An arginine stands out on this face of the target, a DUF3795 domain-containing protein. It lies in a loop just past a short helix, with a lysine and a phenylalanine on either side. The binder is an antibody Fv, whose heavy chain (HC) and light chain (LC) are each numbered sequentially. All structures and binding effects described here are computed predictions, not measurements.

Target sequence: MKQLIACCGLDCESCDARIATVNNDNQLREETARKWSVLNNAPITSEMINCLGCRTEGVKTVYCSNMCEIRKCVLEKRFNTCGDCKELDNCQIVAPIFQHAPNAKENLRSLKTT

Starting design: VH: QVQLQQSGGGLVQPGGSMKIFCAASGFTITDFFMDWVRQSPEKGLEWVAEILPKSFSYETYYAESVKGRFTITRDDSKSRMSLQMNSLRAEDTGIYYCSGSEKYEEYWGQGTTVTVSS VL: DIQLTQTPLSLPVSLGDQASISCRSSQSLVRGNLPSSLHWYLQKPGQSPKLLIYKVSDRASGVPDRFSGSGSGTDFTLKISSVEAEDLGVYFCSQRKDSPTFGGGTKLEIK

This is the structural model for those sequences.
């Protein structure tokens, strides 16, 4: 679904945090929390793994709701995603996402065709 | 051609209620962020409320001064937005503008006056 | 909330003069290497505000070259290189980095 592509282009449909939330899968929450704790060098608990998607109404992780500079920027500029931004190829805010998840930029381009 | 046309407004007593409207012609509001901004001599221009487009599930945001008293809604099939104002106070008096924006485009309505007075 | 302070409050000019209006924010409007969400509006008598400059320096459609914006961080400036009669009115700066706020306005008027 187009609403399951995040503002930065990440695919929320395949995101373990969203899948765990939708299915109320506490085992997946625990696995995701351990994985994200290592990746982010931070104590992330299974209780923090709740997210219905970046561009949907409902619960989001604490980072996404309060701290994500990408989502803030998109809303600030009245865009739907970073794909609407003229600065996309030179943006220091979103560039780390494209380095981590190369398909994210292509996901943003696919939204512009409709 | 392309415009936001406002309606409603007028005189209301403190504690009363009023609903004001904003309708688009010449375009559809489906992808637009829609806002209310009011203007008074005492406070100048003051953002009041915003309702996000369908792609953000119509999320709403309110200024603290109106939270709990005002409700913004939209009906994209009618290209119309409204603001329900309850428990009105004298400080809510002003000219209310609707605006719609998407990317680099921004449209404003002509304004409607709301007067809260005994 | 981010407060915007405009100076001067009133700016009397003769037609053809250069005009300069200042907007200072209570907090930095920096967001990475992107242009700040600092905008300028003109409100002519009896009309609604109209977007003039967006993202500090980008002119809205139909806005003539005599309008220019500049600035960064907390300090922003709108300049009019040669004032014409149609430029008279009240100028507002606005920010959208956080909950939107507006400056108090600068009235550009004939001396």
């Amino acid at each position: 679904m187009k609403q399951l592509i995040a503002c930065c282009g990440l695919d929320c449909e395949s995101c373990d945090a969203r899948i765990a939330t939708v299915n109320n899968d506490n085992q997946l929450r625990e696995e995701t929390a351990r994985k994200w704790s290592v990746l982010n060098n931070a104590p992330i608990t299974s209780e923090m793994i709740n997210c219905l998607g970046c561009r949907t109404e409902g619960v989001k992780t604490v980072y996404c709701s309060n701290m994500c500079e990408i989502r803030k920027c998109v809303l600030e500029k009245r865009f739907n995603t970073c794909g609407d931004c003229k600065e996309l190829d030179n943006c220091q805010i979103v560039a780390p996402i494209f380095q981590h998840a190369p398909n994210a930029k292509e996901n943003l381009r696919s939204l512009k065709t409709t | 051609q392309v415009q936001l046309q406002q309606s409603g407004g007028g005189l209301v007593q403190p504690g009363g209620s009023m609903k004001i409207f904003c309708a688009a012609s010449g375009f559809t509001i489906t992808d637009f962020f829609m806002d209310w901004v009011r203007q008074s001599p005492e406070k100048g221009l003051e953002w009041v409320a915003e309702i996000l487009p369908k792609s953000f599930s119509y999320e709403t945001y309110y200024a603290e001064s109106v939270k709990g008293r005002f409700t913004i809604t939209r009906d994209d099939s009618k290209s119309r937005m409204s603001l329900q104002m309850n428990s009105l106070r004298a400080e809510d008096t002003g000219i209310y503008y609707c605006s719609g924006s998407e990317k680099y485009e921004e449209y404003w309505g002509q304004g409607t006056t709301v007067t809260v007075s005994s | 909330d981010i407060q915007l302070t405009q100076t001067p409050l009133s700016l009397p000019v003769s037609l053809g003069d250069q005009a300069s209006i200042s907007c200072r924010s209570s907090q930095s409007l920096v967001r990475g290497n992107l242009p700040s969400s600092l905008h300028w509006y003109l409100q002519k008598p009896g009309q609604s505000p109209k977007l003039l400059i967006y993202k500090v320096s980008d002119r809205a459609s139909g806005v003539p070259d005599r309008f220019s914006g500049s600035g960064s961080g907390t300090d922003f400036t709108l300049k009019i290189s040669s004032v014409e009669a149609e430029d008279l009115g009240v100028y507002f700066c606005s920010q959208r980095k956080d909950s939107p706020t507006f400056g108090g306005g600068t009235k550009l008027e004939i001396k």

In the starting design, the first lead, that arginine (target Arg78) forms salt bridges with HC Asp35 and HC Glu50 and a hydrogen bond with HC Ser101. CDR-H2 covers the area around target Leu75 and Asn80, while CDR-L1 meets target Glu69 and Glu76.

## Variant 1: HC K103Q + HC E106S

Both mutations remove a charge from CDR-H3. HC Lys103 forms a salt bridge with target Asp84, lies against Phe79 and shares a backbone hydrogen bond with Arg78. HC Glu106 has no lasting contact with the target.

Predicted binding is far weaker, and the variant cannot be placed reliably. Losing the salt bridge may contribute, but the two mutations cannot be judged separately.

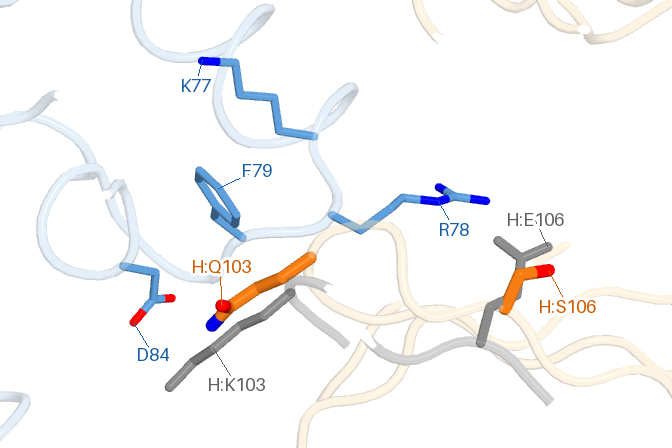
HC K103Q + HC E106S near target Lys77, Arg78, Phe79 and Asp84, with old side chains in gray, new ones in orange and target residues in blue. Here and below, any dashes link polar atoms that lie close in one sampled model; the discussion ignores those that don't recur across predictions.

## Variant 2: HC K103H

Here HC Lys103 changes alone, giving a histidine its place beside target Phe79 and Asp84.

The modelled interaction gets weaker, again with no dependable binding position. Histidine is shorter and mostly neutral, so it is probably a poor partner for Asp84 in this arrangement of the complex.

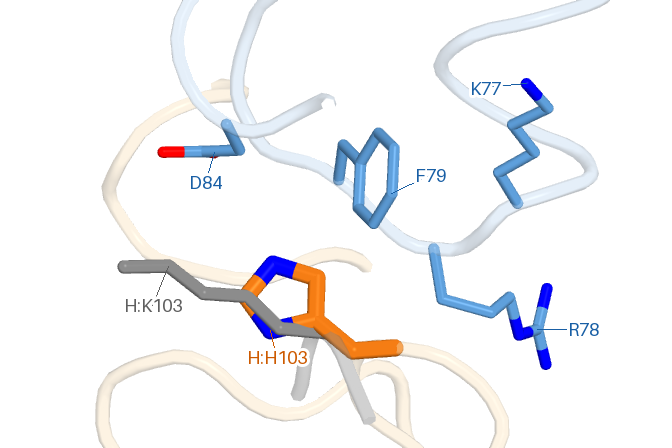
HC K103H with target Lys77, Arg78, Phe79 and Asp84.

## Variant 3: LC R96Y

LC Arg96, in CDR-L3, rests against target Arg78, bringing like charges together. Tyrosine offers a neutral ring instead.

This mutation is expected to reduce affinity sharply, and the model finds no convincing complex. The starting contacts do not explain why removing an apparent repulsion costs so much.

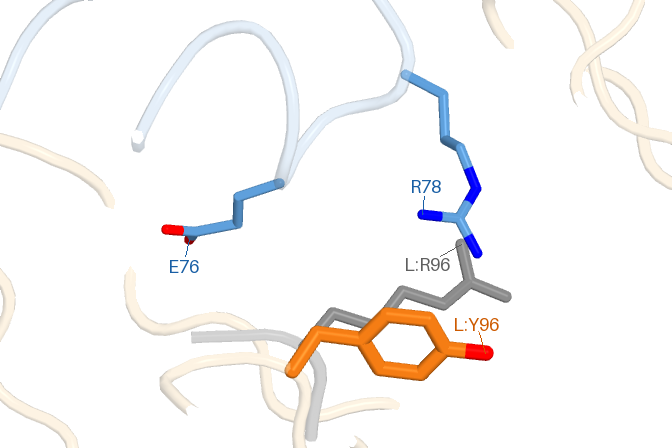
LC R96Y, overlaid on the earlier design's pose, beside target Glu76 and Arg78.

## Variant 4: HC E50Q

HC Glu50, in CDR-H2, is one of the acids paired with target Arg78. Glutamine keeps its size but drops the charge.

Predicted affinity is essentially unchanged, so the lead stays. HC Gln50 only grazes Arg78. The salt bridge seems dispensable here, perhaps because HC Asp35 also supplies a countercharge.

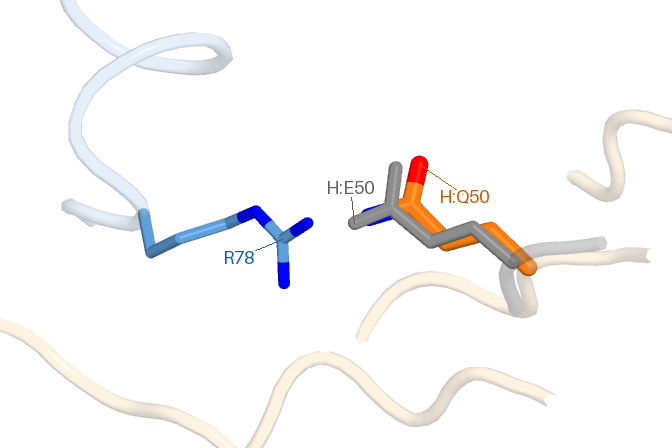
HC E50Q next to target Arg78.

## Variant 5: HC Y104F

HC Tyr104, in CDR-H3, lies against target Phe79 and Lys86. The mutation removes only its hydroxyl group.

The modelled interface holds about steady, and the mutation is not kept. HC Phe104 still meets Phe79 and touches Lys77 in place of Lys86, suggesting that the hydroxyl adds little at this stage.

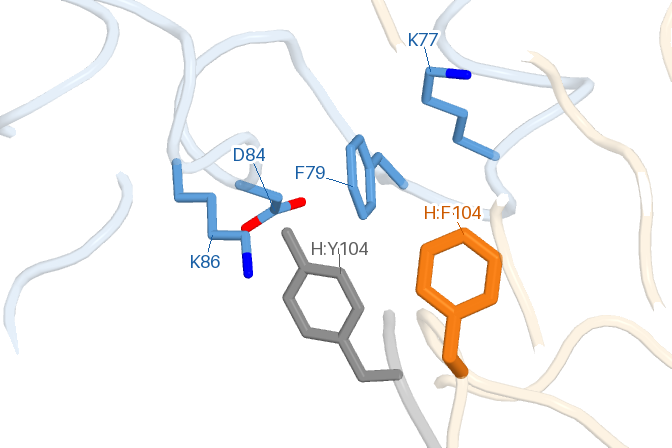
HC Y104F among target Lys77, Phe79, Asp84 and Lys86.

## Variant 6: HC F56W

HC Phe56, in CDR-H2, nestles against target Cys7, Arg55, Leu75 and Asn80. Tryptophan brings a larger ring system and an NH group.

Predicted binding is stronger, and this variant becomes the current lead. HC Trp56 keeps those neighbors, reaches target Arg71 and Val74, and hydrogen-bonds to the backbone of Phe79. It probably fills this partly nonpolar patch better while satisfying a backbone carbonyl.

Elsewhere, HC Glu106 gains a salt bridge with target Arg78. HC Phe33 loses touch with Leu75, and HC Lys103 gives up its backbone bond to Arg78.

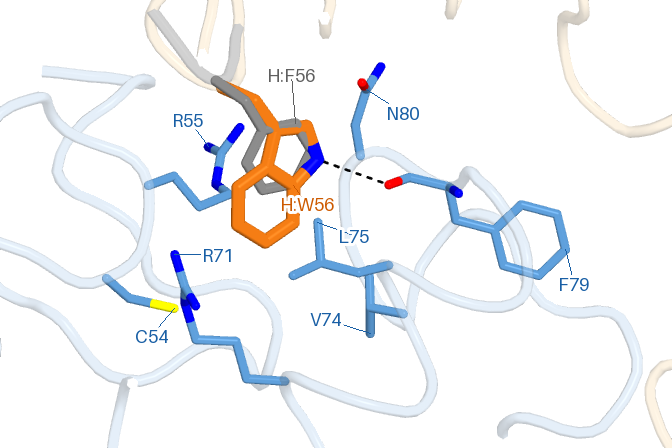
HC F56W surrounded by target Arg55, Arg71, Val74, Leu75, Phe79 and Asn80.

## Variant 7: LC R96S

LC Arg96 still sits against target Arg78 in the current lead. This time its replacement is small and polar.

The modelled interface deteriorates severely, leaving no trustworthy placement. Since neither a bulky nor a small neutral residue substitutes well, the arginine's charge or long reach may matter, though its contact with Arg78 does not show how.

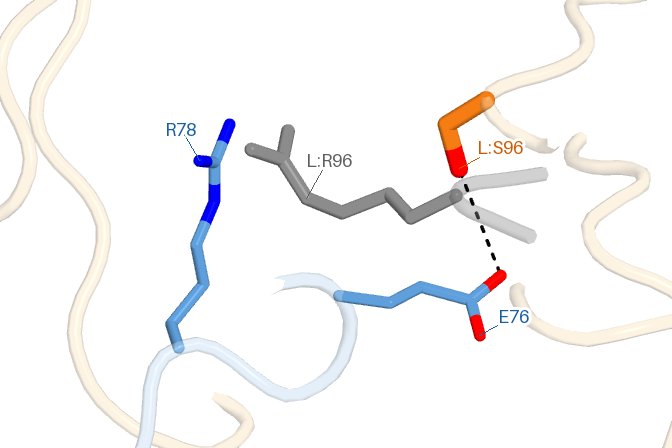
LC R96S near target Glu76 and Arg78.

## Variant 8: LC R31F

LC Arg31, in CDR-L1, forms salt bridges with target Glu69 and Glu76 and leans on Lys72, Cys73 and Ile93. Phenylalanine cannot make such charge pairs.

The mutation is expected to enhance affinity, and it joins HC F56W in the current lead. LC Phe31 settles against target Asn66, Met67, Cys68, Glu69 and Lys72. Covering this stretch with a ring may be worth more than the salt bridges, which often yield little when exposed to water.

The wider interface shifts too, and may share the credit. LC Asn33 gains a backbone hydrogen bond to target Glu69, HC Tyr104 meets Lys77, and HC Phe33 trades Phe79 for Leu75. HC Ser57 loses its bond to the Glu57 backbone.

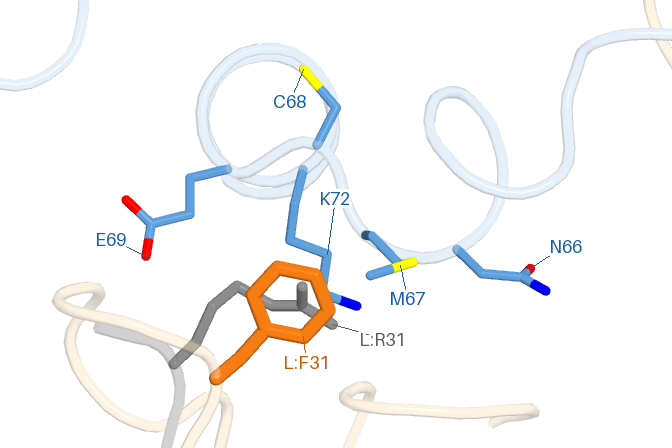
LC R31F, with the old binder overlaid on the new pose, against target Asn66, Met67, Cys68, Glu69 and Lys72.

## Variant 9: HC F33W + HC E102K

HC Phe33, in CDR-H1, contacts target Leu75 and Arg78, while HC Glu102, in CDR-H3, merely brushes Arg78. One is enlarged and the other reverses its charge.

Predicted affinity is lower, so the pair is dropped. HC Trp33 keeps Arg78 but loses Leu75, HC Lys102 stays peripheral, and HC Trp56 parts from target Asn80. The larger ring may unsettle the packing, although its effect is not isolated.

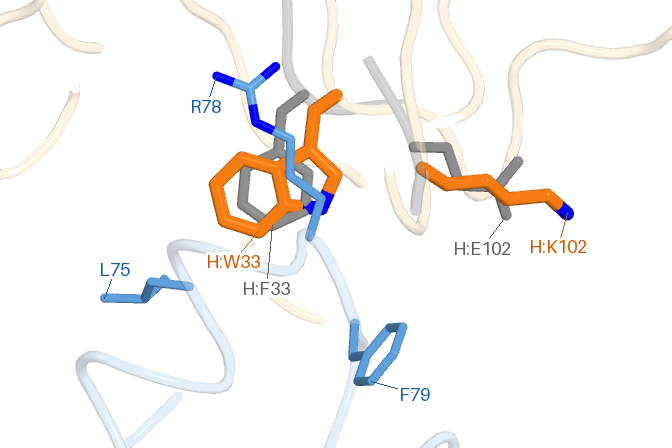
HC F33W + HC E102K with target Leu75, Arg78 and Phe79.

## Variant 10: HC S101T + HC Y104W

HC Ser101 hydrogen-bonds to target Arg78, and HC Tyr104 now rests on Lys77. Both mutations add bulk to CDR-H3.

With this pair the modelled interaction gets weaker. HC Thr101 touches Arg78 without the hydrogen bond. HC Trp104 keeps Lys77, adds contact with Glu76 and bonds to its backbone. The new contacts may not repay the lost bond, but either mutation could be responsible.

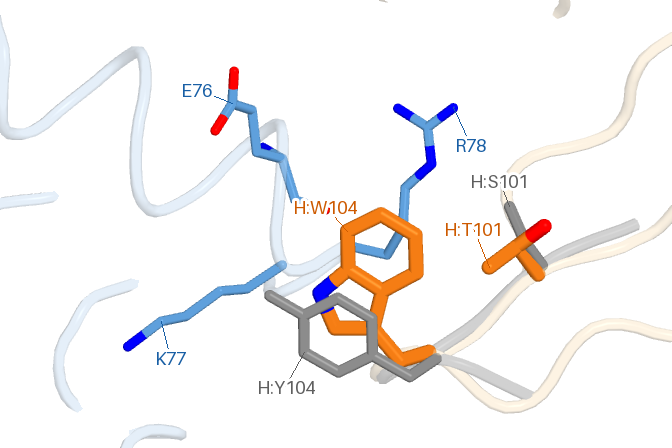
HC S101T + HC Y104W beside target Glu76, Lys77 and Arg78.

## Variant 11: HC Y104Q + LC F31P

These mutations replace aromatic rings: HC Tyr104 on target Lys77, and LC Phe31 on target Asn66 through Glu69 and Lys72.

Predicted binding is weaker. Neither new residue holds a steady contact. LC Asn33 also loses its bond to target Glu69, while LC Leu34 and LC Arg96 let go of Lys72. Lost packing is a likely cause, and proline may also reshape CDR-L1, but each mutation's share is unknown.

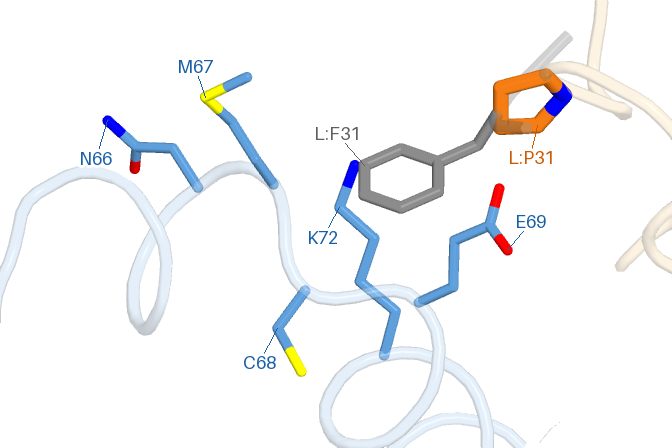
LC F31P facing target Asn66, Met67, Cys68, Glu69 and Lys72.

## Variant 12: HC E102K + HC K103H

HC Glu102 only skims target Arg78. HC Lys103 now touches Phe79 and shares a backbone hydrogen bond with Lys77, but no longer pairs with Asp84.

The modelled interface improves, and both mutations enter the current lead. HC His103 keeps these contacts and also packs against Lys77, while HC Lys102 just grazes Lys77 and Arg78. HC Ser55 switches a hydrogen bond from target Asn80 to Arg55.

Each mutation appeared earlier in a variant with lower predicted affinity, so context seems to matter. With no salt bridge left to lose, position 103 may now suit a ring, though neither mutation can be credited alone.

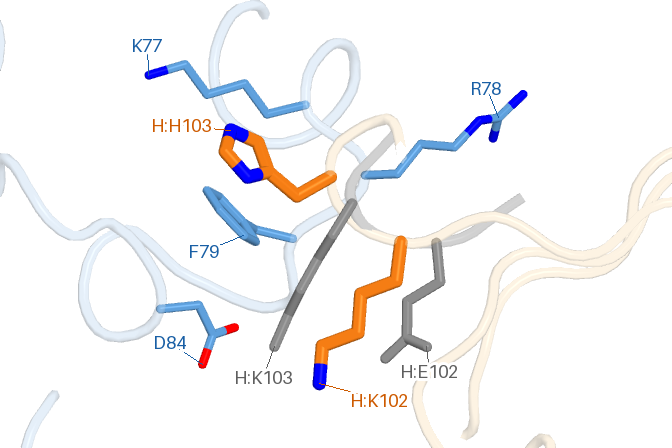
HC E102K + HC K103H near target Lys77, Arg78, Phe79 and Asp84.

## Variant 13: HC S55H

HC Ser55, in CDR-H2, hydrogen-bonds to target Arg55 through both backbone and side chain, and touches Asn80. Histidine is considerably larger.

The change is expected to reduce affinity. HC His55 keeps the backbone bond and the Asn80 contact and adds a backbone bond to target Gln3, while HC Glu59 gains a salt bridge with Arg71. The side-chain bond to Arg55 disappears, however, suggesting that a small hydroxyl fits better.

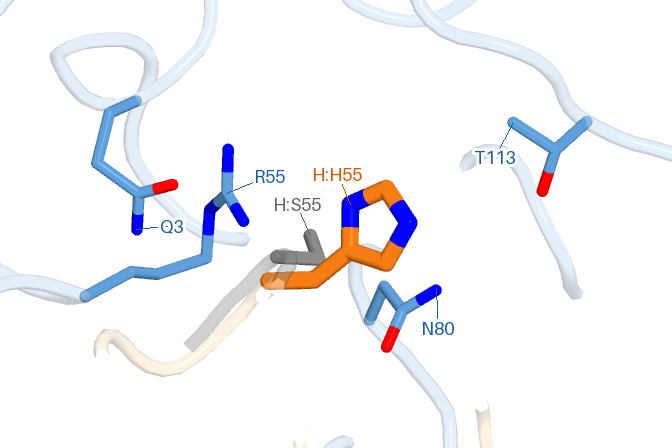
HC S55H with target Gln3, Arg55 and Asn80.

## Variant 14: HC K54A + LC L34Y

HC Lys54 reaches target Gln3 only through its backbone. LC Leu34, in CDR-L1, packs against target Glu69, Lys72 and Cys73.

Predicted affinity falls below that of the current lead. HC Ala54 preserves the backbone bond, but LC Tyr34 retains only Cys73, and HC Ser55 swaps its side-chain bond from target Arg55 back to Asn80. Poorer packing by the tyrosine is plausible, though the alanine may contribute.

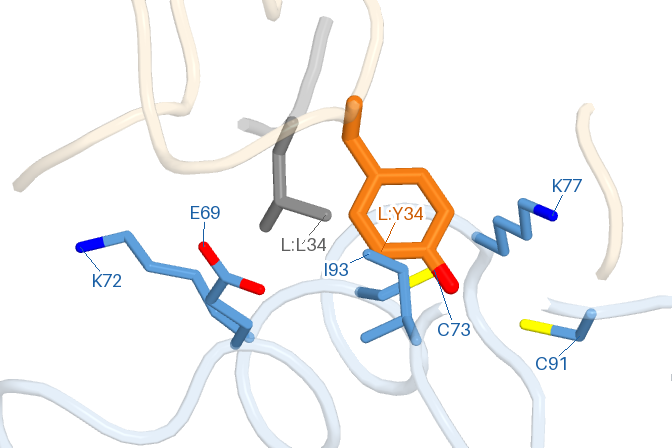
LC L34Y near target Glu69, Lys72 and Cys73.

## The resulting design

The best design overall is variant 12, carrying HC F56W + HC E102K + HC K103H + LC R31F. Its predicted binding is far stronger than that of the starting design, and its modelled interface is moderately confident.

Final design: VH: QVQLQQSGGGLVQPGGSMKIFCAASGFTITDFFMDWVRQSPEKGLEWVAEILPKSWSYETYYAESVKGRFTITRDDSKSRMSLQMNSLRAEDTGIYYCSGSKHYEEYWGQGTTVTVSS VL: DIQLTQTPLSLPVSLGDQASISCRSSQSLVFGNLPSSLHWYLQKPGQSPKLLIYKVSDRASGVPDRFSGSGSGTDFTLKISSVEAEDLGVYFCSQRKDSPTFGGGTKLEIK

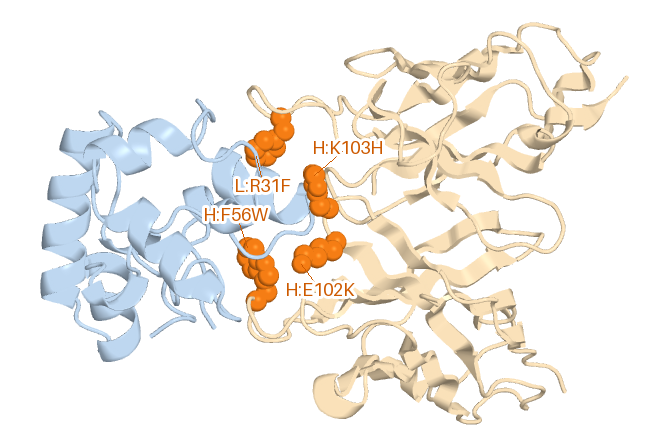
The whole final complex, with the target in pale blue, the binder in pale orange and side chains that differ from the start as orange spheres.

## What this target wants from a binder

The predictions favor aromatic residues on either side of a polar center. Tryptophan at HC 56 covers the patch around target Leu75 and bonds to the Phe79 backbone, and phenylalanine at LC 31 covers target Asn66, Met67, Glu69 and Lys72. Between them, target Arg78 is held by HC Asp35, Glu50 and Ser101, although the charge at HC 50 appeared optional early on.

They also favor keeping LC Arg96, which ends up paired with target Glu76, and a small hydroxyl at HC 55 for target Arg55. Rings at HC 103 and 104 suit target Lys77, with HC His103 supported only alongside HC Lys102 in the later background.

Avoid neutral replacements for LC Arg96, histidine at HC 55, and removing the rings at LC 31 and HC 104 together. Be cautious about extra bulk at HC 33, 101 and 104 and at LC 34, where predicted affinity fell, though only in paired mutations.